# A nanobody against the Prp protease of Leptonema illini

The starting design is a nanobody (VHH) directed at the ribosomal processing cysteine protease Prp of Leptonema illini. Residues are numbered sequentially along each chain, without an antibody numbering scheme.

Target sequence: MIEISLRSDSEGRLTELQATGHAGLAVKGNDILCAAVSALLENLAAGLSEVVKAAEVRRDGDELRILIRPEAATELLCGTTLLTLKRLQSQHPDRIRITIQPELS

Starting nanobody: QVQLVESGGGLVRPGGSLRLSCAASGSLTAGHPVGWYRQAPGKQRELVARILFDWLEFYADSVKGRFTISRDNAKNAVYLQMNSLKPEDTAVYYCNARDLLRGGNEYWGQGTQVTVSS

Folding the sequences together gives this model.
């Protein structure tokens, strides 16, 4: 199960993305979905932290956590990635779960 | 530039329902997060509900399970279905959109009054 968890601020802007189960599931020939999700998330992490320079990226095992300082550019990048992840989740509802955490955690 | 006009407000009894509409003068796309805010007399304006990228919905805890936000990009419209209304939902409701392609510019409607009273 690939788990993607989102947090937002009081204005509904994304401030955190946490993902698990996308990198540690590389089984030969059976991980096309995990590879696709991993590529999308690594692309997002690089865009947010290195291009926009408005995020901190943390990795621990198969966990990826992106702490985001929201601005128009970060929301745009997150949105393009989340559109694609939603389409993958719709095609693989048994493999991908996307959740939104409460505003107050 | 987008202009927003709210409609559908009114007076309703507790437990009733209302559907708010927000018409946009320009094209709304997935690059325009949209939302509903409200402001009661003497209080700060608060987020009620927001849609990011046509699918990712956020709700204030006080309205979860009672209110539903939706958007129809073909009609350039945003909606707020309000069920099980309470007196504490009484406020002016504002439609908001942000243009992520133009630096995050915000657009606000002039608001529509919702009054929940016996």
């Amino acid at each position: 199960m690939i788990e993607i968890s989102l947090r937002s601020d009081s204005e509904g802007r994304l401030t955190e993305l946490q993902a698990t189960g996308h990198a540690g599931l590389a089984v030969k020939g059976n991980d096309i979905l995990c590879a696709a999700v991993s590529a999308l998330l690594e692309n997002l992490a690089a865009g947010l932290s290195e291009v926009v320079k408005a995020a901190e990226v943390r990795r621990d095992g198969d966990e990826l956590r992106i702490l985001i300082r929201p601005e128009a550019a970060t929301e745009l990048l997150c949105g393009t990635t989340l559109l694609t992840l939603k389409r993958l989740q719709s095609q693989h509802p048994d493999r991908i779960r996307i959740t939104i955490q409460p505003e107050l955690s | 530039q987008v202009q927003l006009v709210e409609s559908g407000g009114g007076l309703v009894r507790p437990g009733g329902s209302l559907r708010l509409s927000c018409a946009a003068s320009g094209s709304l796309t997935a690059g325009h997060p949209v939302g509903w805010y409200r402001q009661a007399p003497g209080k700060q304006r608060e987020l009620v509900a927001r849609i990011l990228f046509d699918w990712l919905e956020f709700y204030a805890d006080s309205v979860k399970g009672r209110f539903t936000i939706s958007r129809d990009n073909a009609k350039n419209a945003v909606y707020l279905q309000m069920n099980s209304l309470k007196p504490e939902d009484t406020a002016v409701y504002y439609c908001n959109a942000r243009d992520l392609l133009r630096g995050g510019n915000e657009y606000w409607g002039q608001g529509t009054q919702v009054t929940v009273s016996s």

In CDR2, the binder's F53 and W55 lie along a target helix bearing G79, L82, L83 and K86, while its L56 and F58 cover strand residues L6, S8 and I100. From CDR3, L100 and L101 meet the same helix around L76. The binder's Y37, L47 and R50 face the target's E11–G12 loop, and its R50 and R98 form salt bridges with the target's E75.

All structures and binding effects described here come from computation, not experiment. Each design is compared with its parent, the best design up to that point.

## L52N and F53I

Introduced into the binder, L52N and F53I improve the predicted affinity. In CDR2, L52 rests against the target's L14, whereas N52 hydrogen-bonds to the backbone of its G12. I53 keeps the phenylalanine's contacts with the target's G79 and L83 and adds L82. Either the polar anchor or the more compact side chain could be responsible. This design becomes the parent.

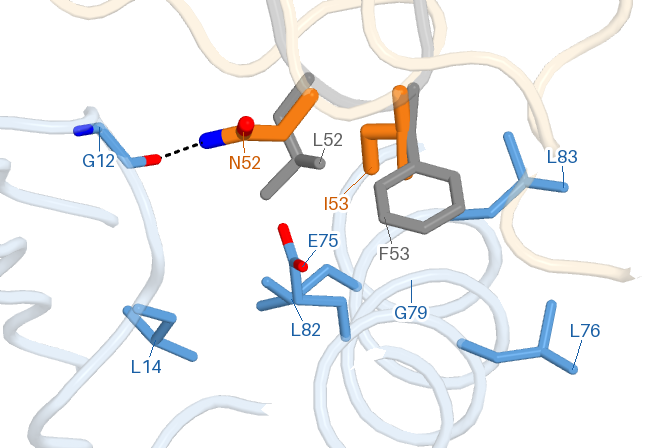
L52N and F53I near target G12, L14, G79, L82 and L83, with old side chains gray, new ones orange and target residues blue. These views use one predicted model apiece and draw its polar contacts as dashes; the text goes by what most predictions agree on, which may be fewer bonds.

## W55G

W55G appears to have little effect on modelled binding. The tryptophan covers the target's L82, K86 and I98, while glycine only grazes K86. The binder's D54 now settles against the helix, which may compensate. The parent stays.

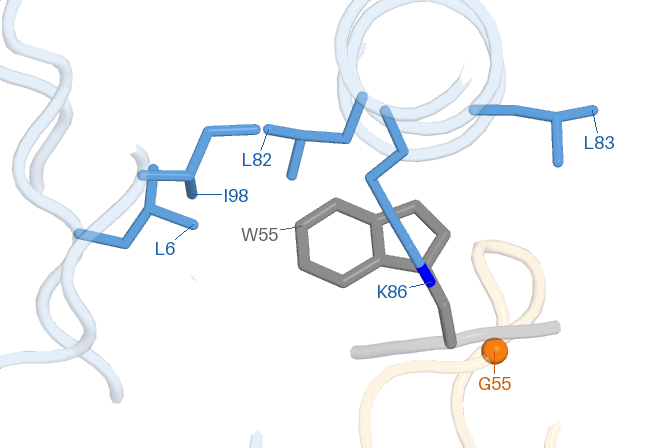
W55G beside target L82, K86 and I98.

## N52Q, F58T and L100K

With N52Q, F58T and L100K, predicted binding drops steeply. The design cannot be placed reliably, so its contacts are unknown. The swaps lengthen a hydrogen-bonding side chain, remove the ring over the target's S8, S10 and G12, and put a charge where leucine meets its A72, E75 and L76. Any could be costly, and none is kept.

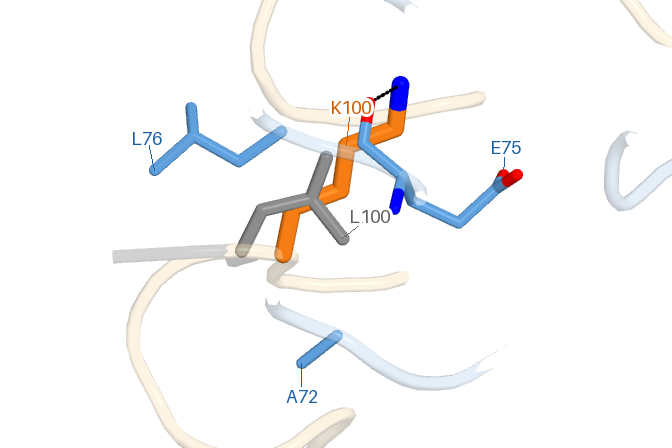
L100K beside target A72, E75 and L76.

## R50S

Relative to the parent, R50S makes an equivalent binder in the prediction. This CDR2 arginine hydrogen-bonds to the backbone of the target's E11 and leans on G12, which serine scarcely reaches. The long side chain seems dispensable, but the swap brings no gain and is set aside.

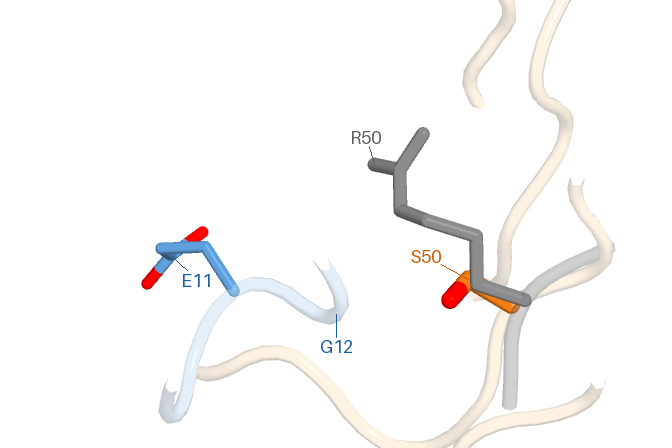
R50S beside target E11 and G12.

## L101T

For L101T, computed binding persists about unchanged. The smaller, more polar threonine gives up most of this CDR3 leucine's contact with the target's L76, suggesting that the contact is peripheral. The parent keeps L101.

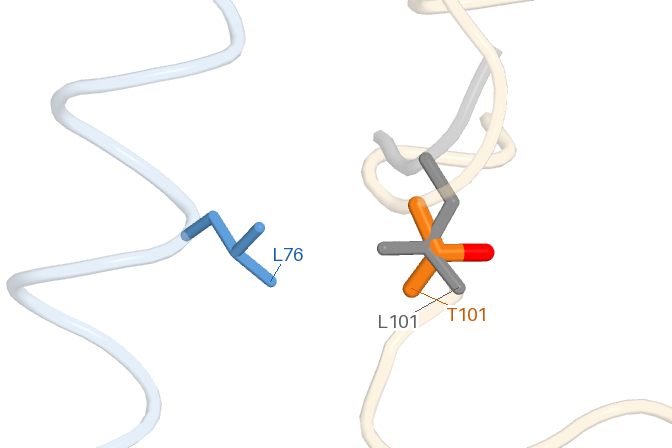
L101T beside target L76.

## D54A, R98V and N105L

Together, D54A, R98V and N105L raise the predicted affinity. D54 has no lasting target contact, but A54 nestles against the target's G79, L82 and L83, and its backbone hydrogen-bonds to K86. A methyl group plausibly suits this nonpolar patch better than a carboxylate.

In CDR3, V98 gives up the salt bridge to the target's E75, and position 105 makes no steady contact before or after. The binder's N52 also loses its hydrogen bond. No swap can be credited separately, and all three pass into the new parent.

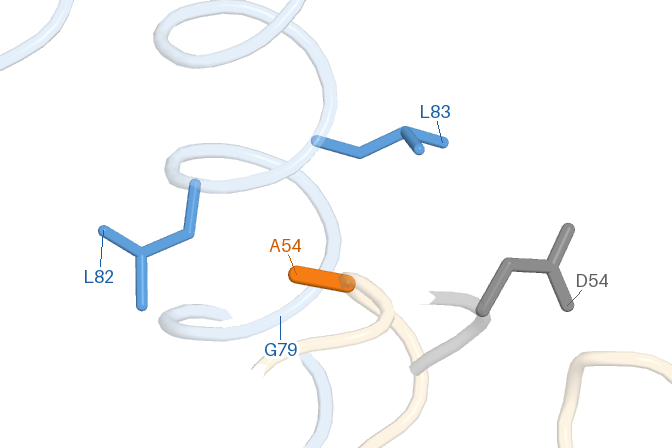
D54A against target G79, L82 and L83, with the old binder laid onto the new pose.

## A54Y and E57Y

A54Y and E57Y appear to impair modelled binding. Y54 meets the target's G79, T80 and L83, but loses alanine's L82 contact and backbone bond to K86. Y57 finds no steady partner, where glutamate brushes the target's I100. The binder's F58 also leaves the target's S8 and I100, so added bulk may be shifting CDR2. Both swaps are dropped.

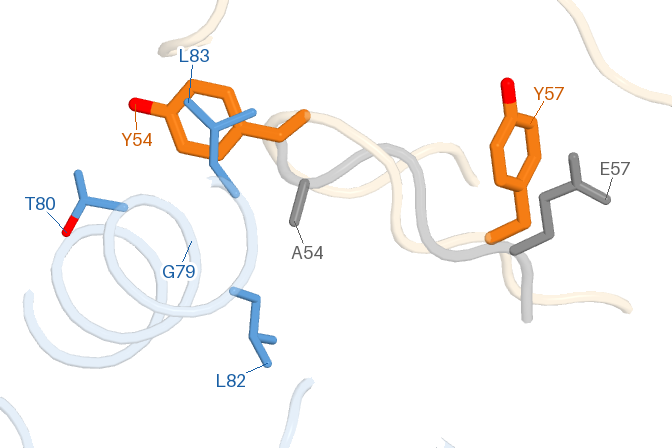
A54Y and E57Y, with target G79, T80, L82 and L83.

## W55G in the A54 parent

With W55G in this parent, predicted binding moves neither up nor down appreciably. The tryptophan now only skims the target's L83 and K86, and glycine still brushes K86, so there is little to lose. W55 stays.

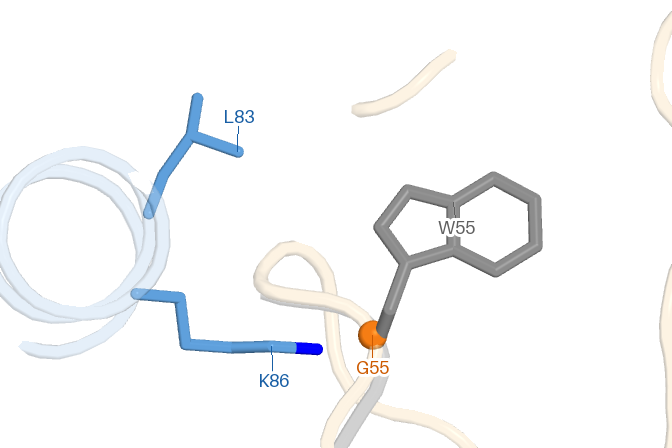
W55G beside target L83 and K86.

## P33T

Relative to the parent, P33T is predicted to make a better binder. Neither residue at this CDR1 position touches the target steadily, and the only contact change is the loss of a salt bridge between the binder's R50 and the target's E75. The contacts do not explain the gain, though replacing a rigid proline might alter loop shape. T33 is carried forward.

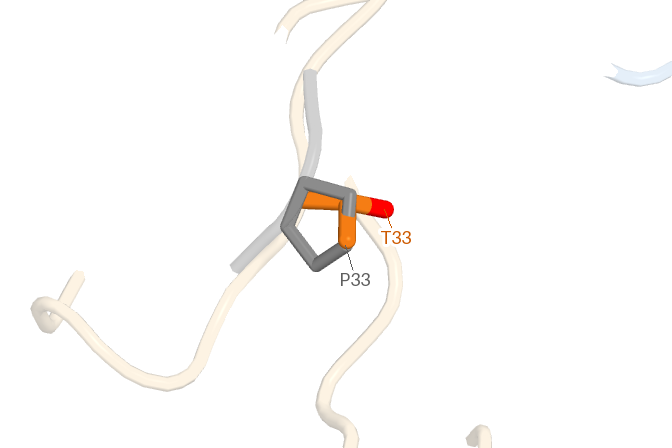
P33T, with no target residue close enough to be drawn.

## G103H

For G103H, expected binding holds level. Glycine and histidine alike only graze the target's A72, so this CDR3 position probably lies at the rim. The parent is retained.

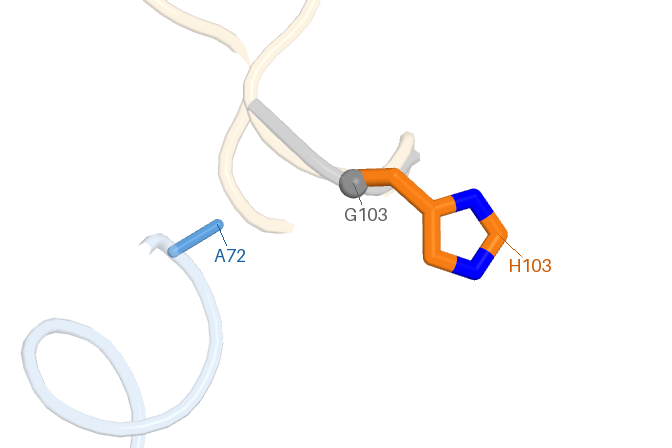
G103H near target A72.

## R50Q and L56R

Introduced together, R50Q and L56R severely compromise the predicted affinity, and no reliable bound arrangement emerges. L56 normally lies against the target's K86 and I100, where arginine would bring positive charge beside a lysine and a nonpolar side chain. The earlier tolerance of serine at 50 points suspicion toward L56R, but glutamine may behave differently. Neither is kept.

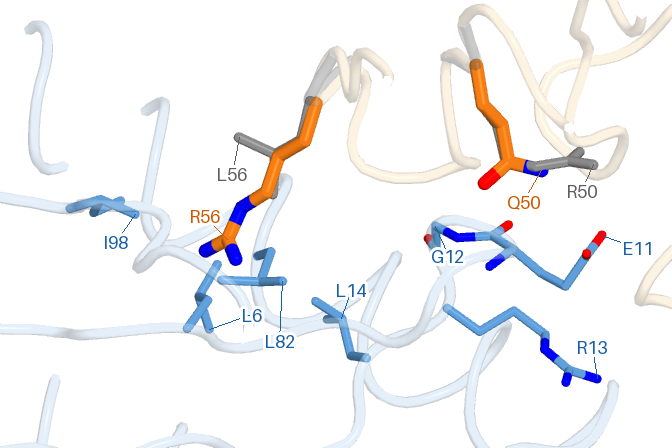
R50Q and L56R laid onto the parent's pose, near target L6, E11, G12, L14 and L82.

## W55R, F58T and L101S

W55R, F58T and L101S appear to weaken computed binding. F58 spans the target's S8, G12, L14 and I100, whereas threonine reaches only G12. R55 loses a backbone bond to the target's K86, and S101 hardly meets its L76. Since positions 55 and 101 have tolerated other swaps, the missing ring is a likely cause, though not an isolated one. The parent stands.

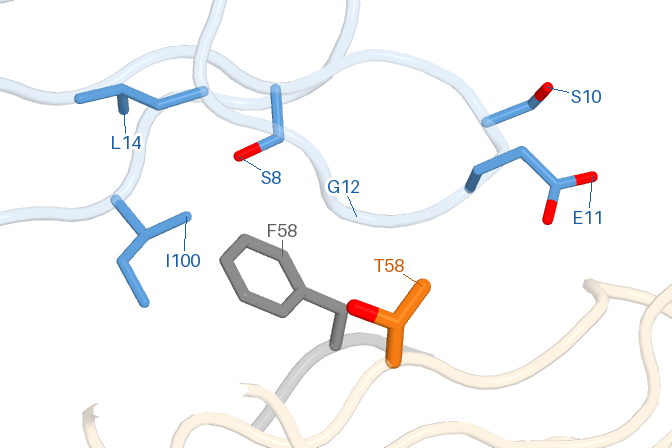
F58T among target S8, G12, L14 and I100.

## I53V and L101T

With I53V and L101T, the predicted direction is downward. Valine, a carbon shorter, keeps the target's G79 but loses L76, and T101 also lets go of L76. L101T alone was neutral in an earlier parent, so the cost may come from valine or from uncovering L76 on both sides. The pair is discarded.

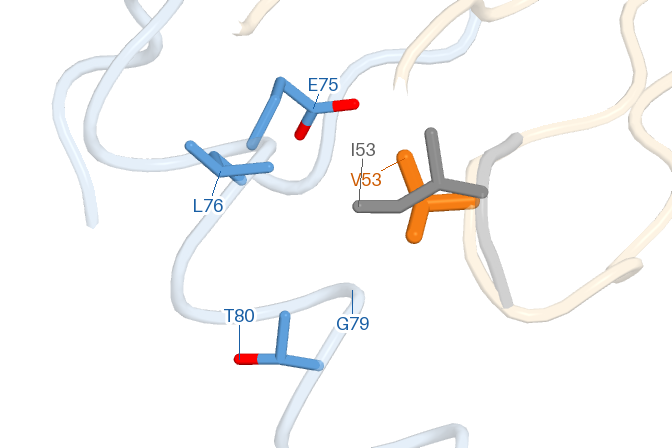
I53V beside target L76 and G79.

## R50P

Relative to the parent, R50P makes a far poorer binder in the prediction, with no dependable placement on the target. Arginine's contacts with the target's E11 and G12 seem an insufficient explanation, since serine was tolerated. More likely, proline distorts the strand leading into CDR2. R50 stays.

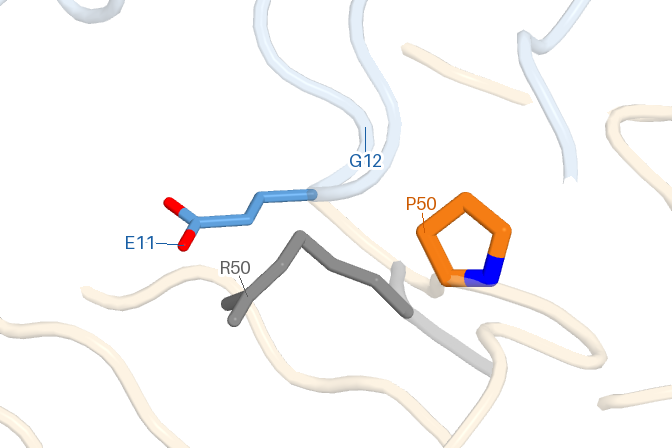
R50P beside target E11 and G12.

## F58Y and L100G

For F58Y and L100G, modelled binding deteriorates sharply. Y58 gains a hydrogen bond to the backbone of the target's S10 and keeps G12, but leaves S8, L14 and I100. Glycine strips away the binder's L100 side chain, which covers the target's A72, E75 and L76. The new bond evidently cannot offset so much lost nonpolar contact, and neither swap is kept.

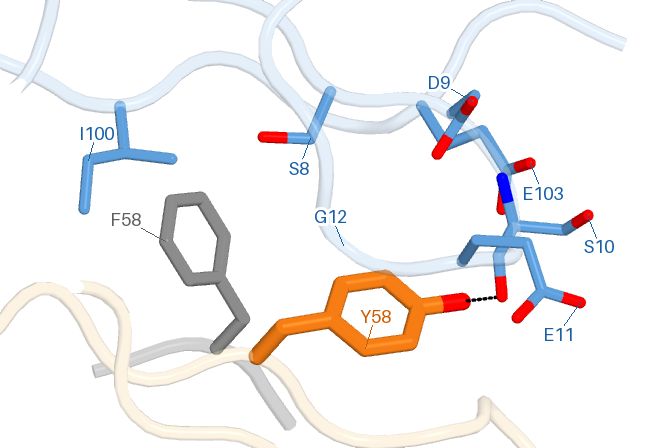
F58Y near target S8, S10, G12 and I100.

## A54I and L56D

In combination, A54I and L56D give a much lower predicted affinity. I54 still meets the target's G79, L82 and L83, but the backbone bonds from binder positions 54 and 55 to K86 disappear. D56 forms a salt bridge with that lysine while abandoning the target's I100. The ion pair may poorly repay the lost packing, or isoleucine may crowd the helix. The parent remains.

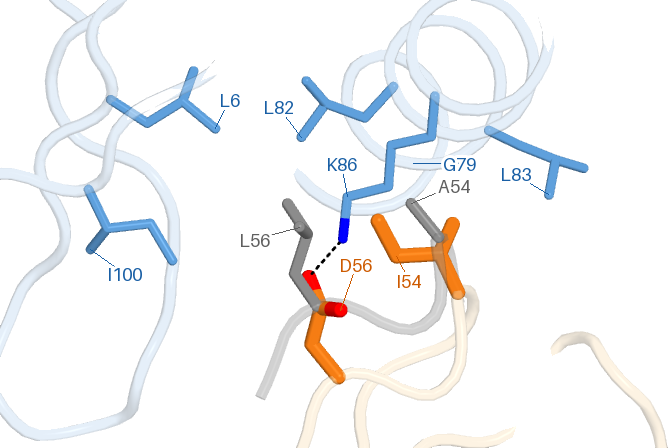
A54I and L56D against target G79, L82, L83, K86 and I100.

## A54W, W55Y and F58W

A54W, W55Y and F58W appear to impair computed binding greatly. W54 keeps alanine's contacts and also leans on the target's K86. Y55 touches the target's L83 but loses its backbone bond to K86. W58 shifts toward the target's S10, leaving S8, L14 and I100. The larger rings may keep CDR2 from seating closely, and the swaps are not adopted.

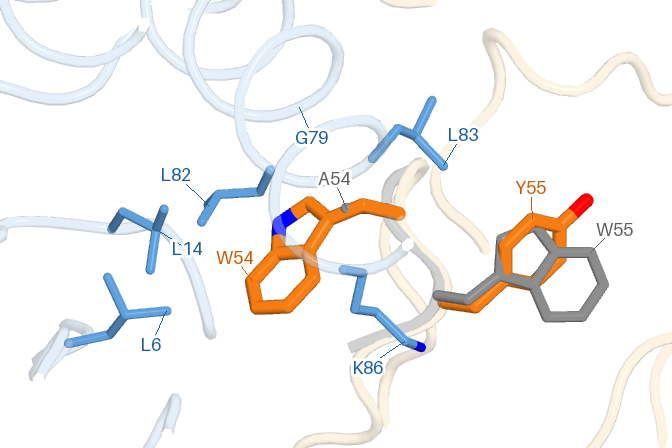
A54W and W55Y beside target G79, L82, L83 and K86.

## The final design and what the target wants

The best design overall carries P33T, L52N, F53I, D54A, R98V and N105L. It is predicted to bind far better than the start, with moderate confidence in the modelled interface.

Final nanobody: QVQLVESGGGLVRPGGSLRLSCAASGSLTAGHTVGWYRQAPGKQRELVARINIAWLEFYADSVKGRFTISRDNAKNAVYLQMNSLKPEDTAVYYCNAVDLLRGGLEYWGQGTQVTVSS

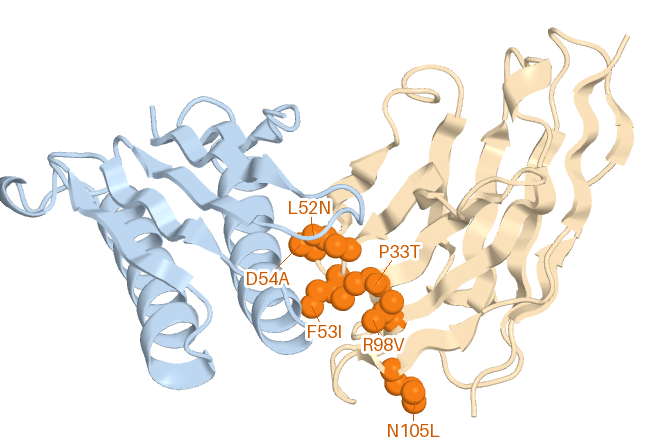
The final complex, with the target pale blue, the binder pale orange and side chains that differ from the start as orange spheres.

The predictions favor close nonpolar coverage of the target's helix and neighboring strands. On the helix, they favor the binder's I53 over L76 and G79, a small A54 against G79, L82 and L83, and L100 across A72, E75 and L76. On the strand side, they favor the binder's L56 against the target's I100, and its F58 spanning S8, G12, L14 and I100. Hydrogen bonds to the target's E11 and K86 border this core, while salt bridges to its E75 appear unnecessary.

Threonine is favored over proline at binder position 33, for reasons that remain unclear. The binder tolerates S50, G55, T101 or H103 individually. The predictions disfavor proline at 50, and designs with bulk at 54, charge at 56, or replacements for F58 or L100, although those last lessons all rest on combined swaps.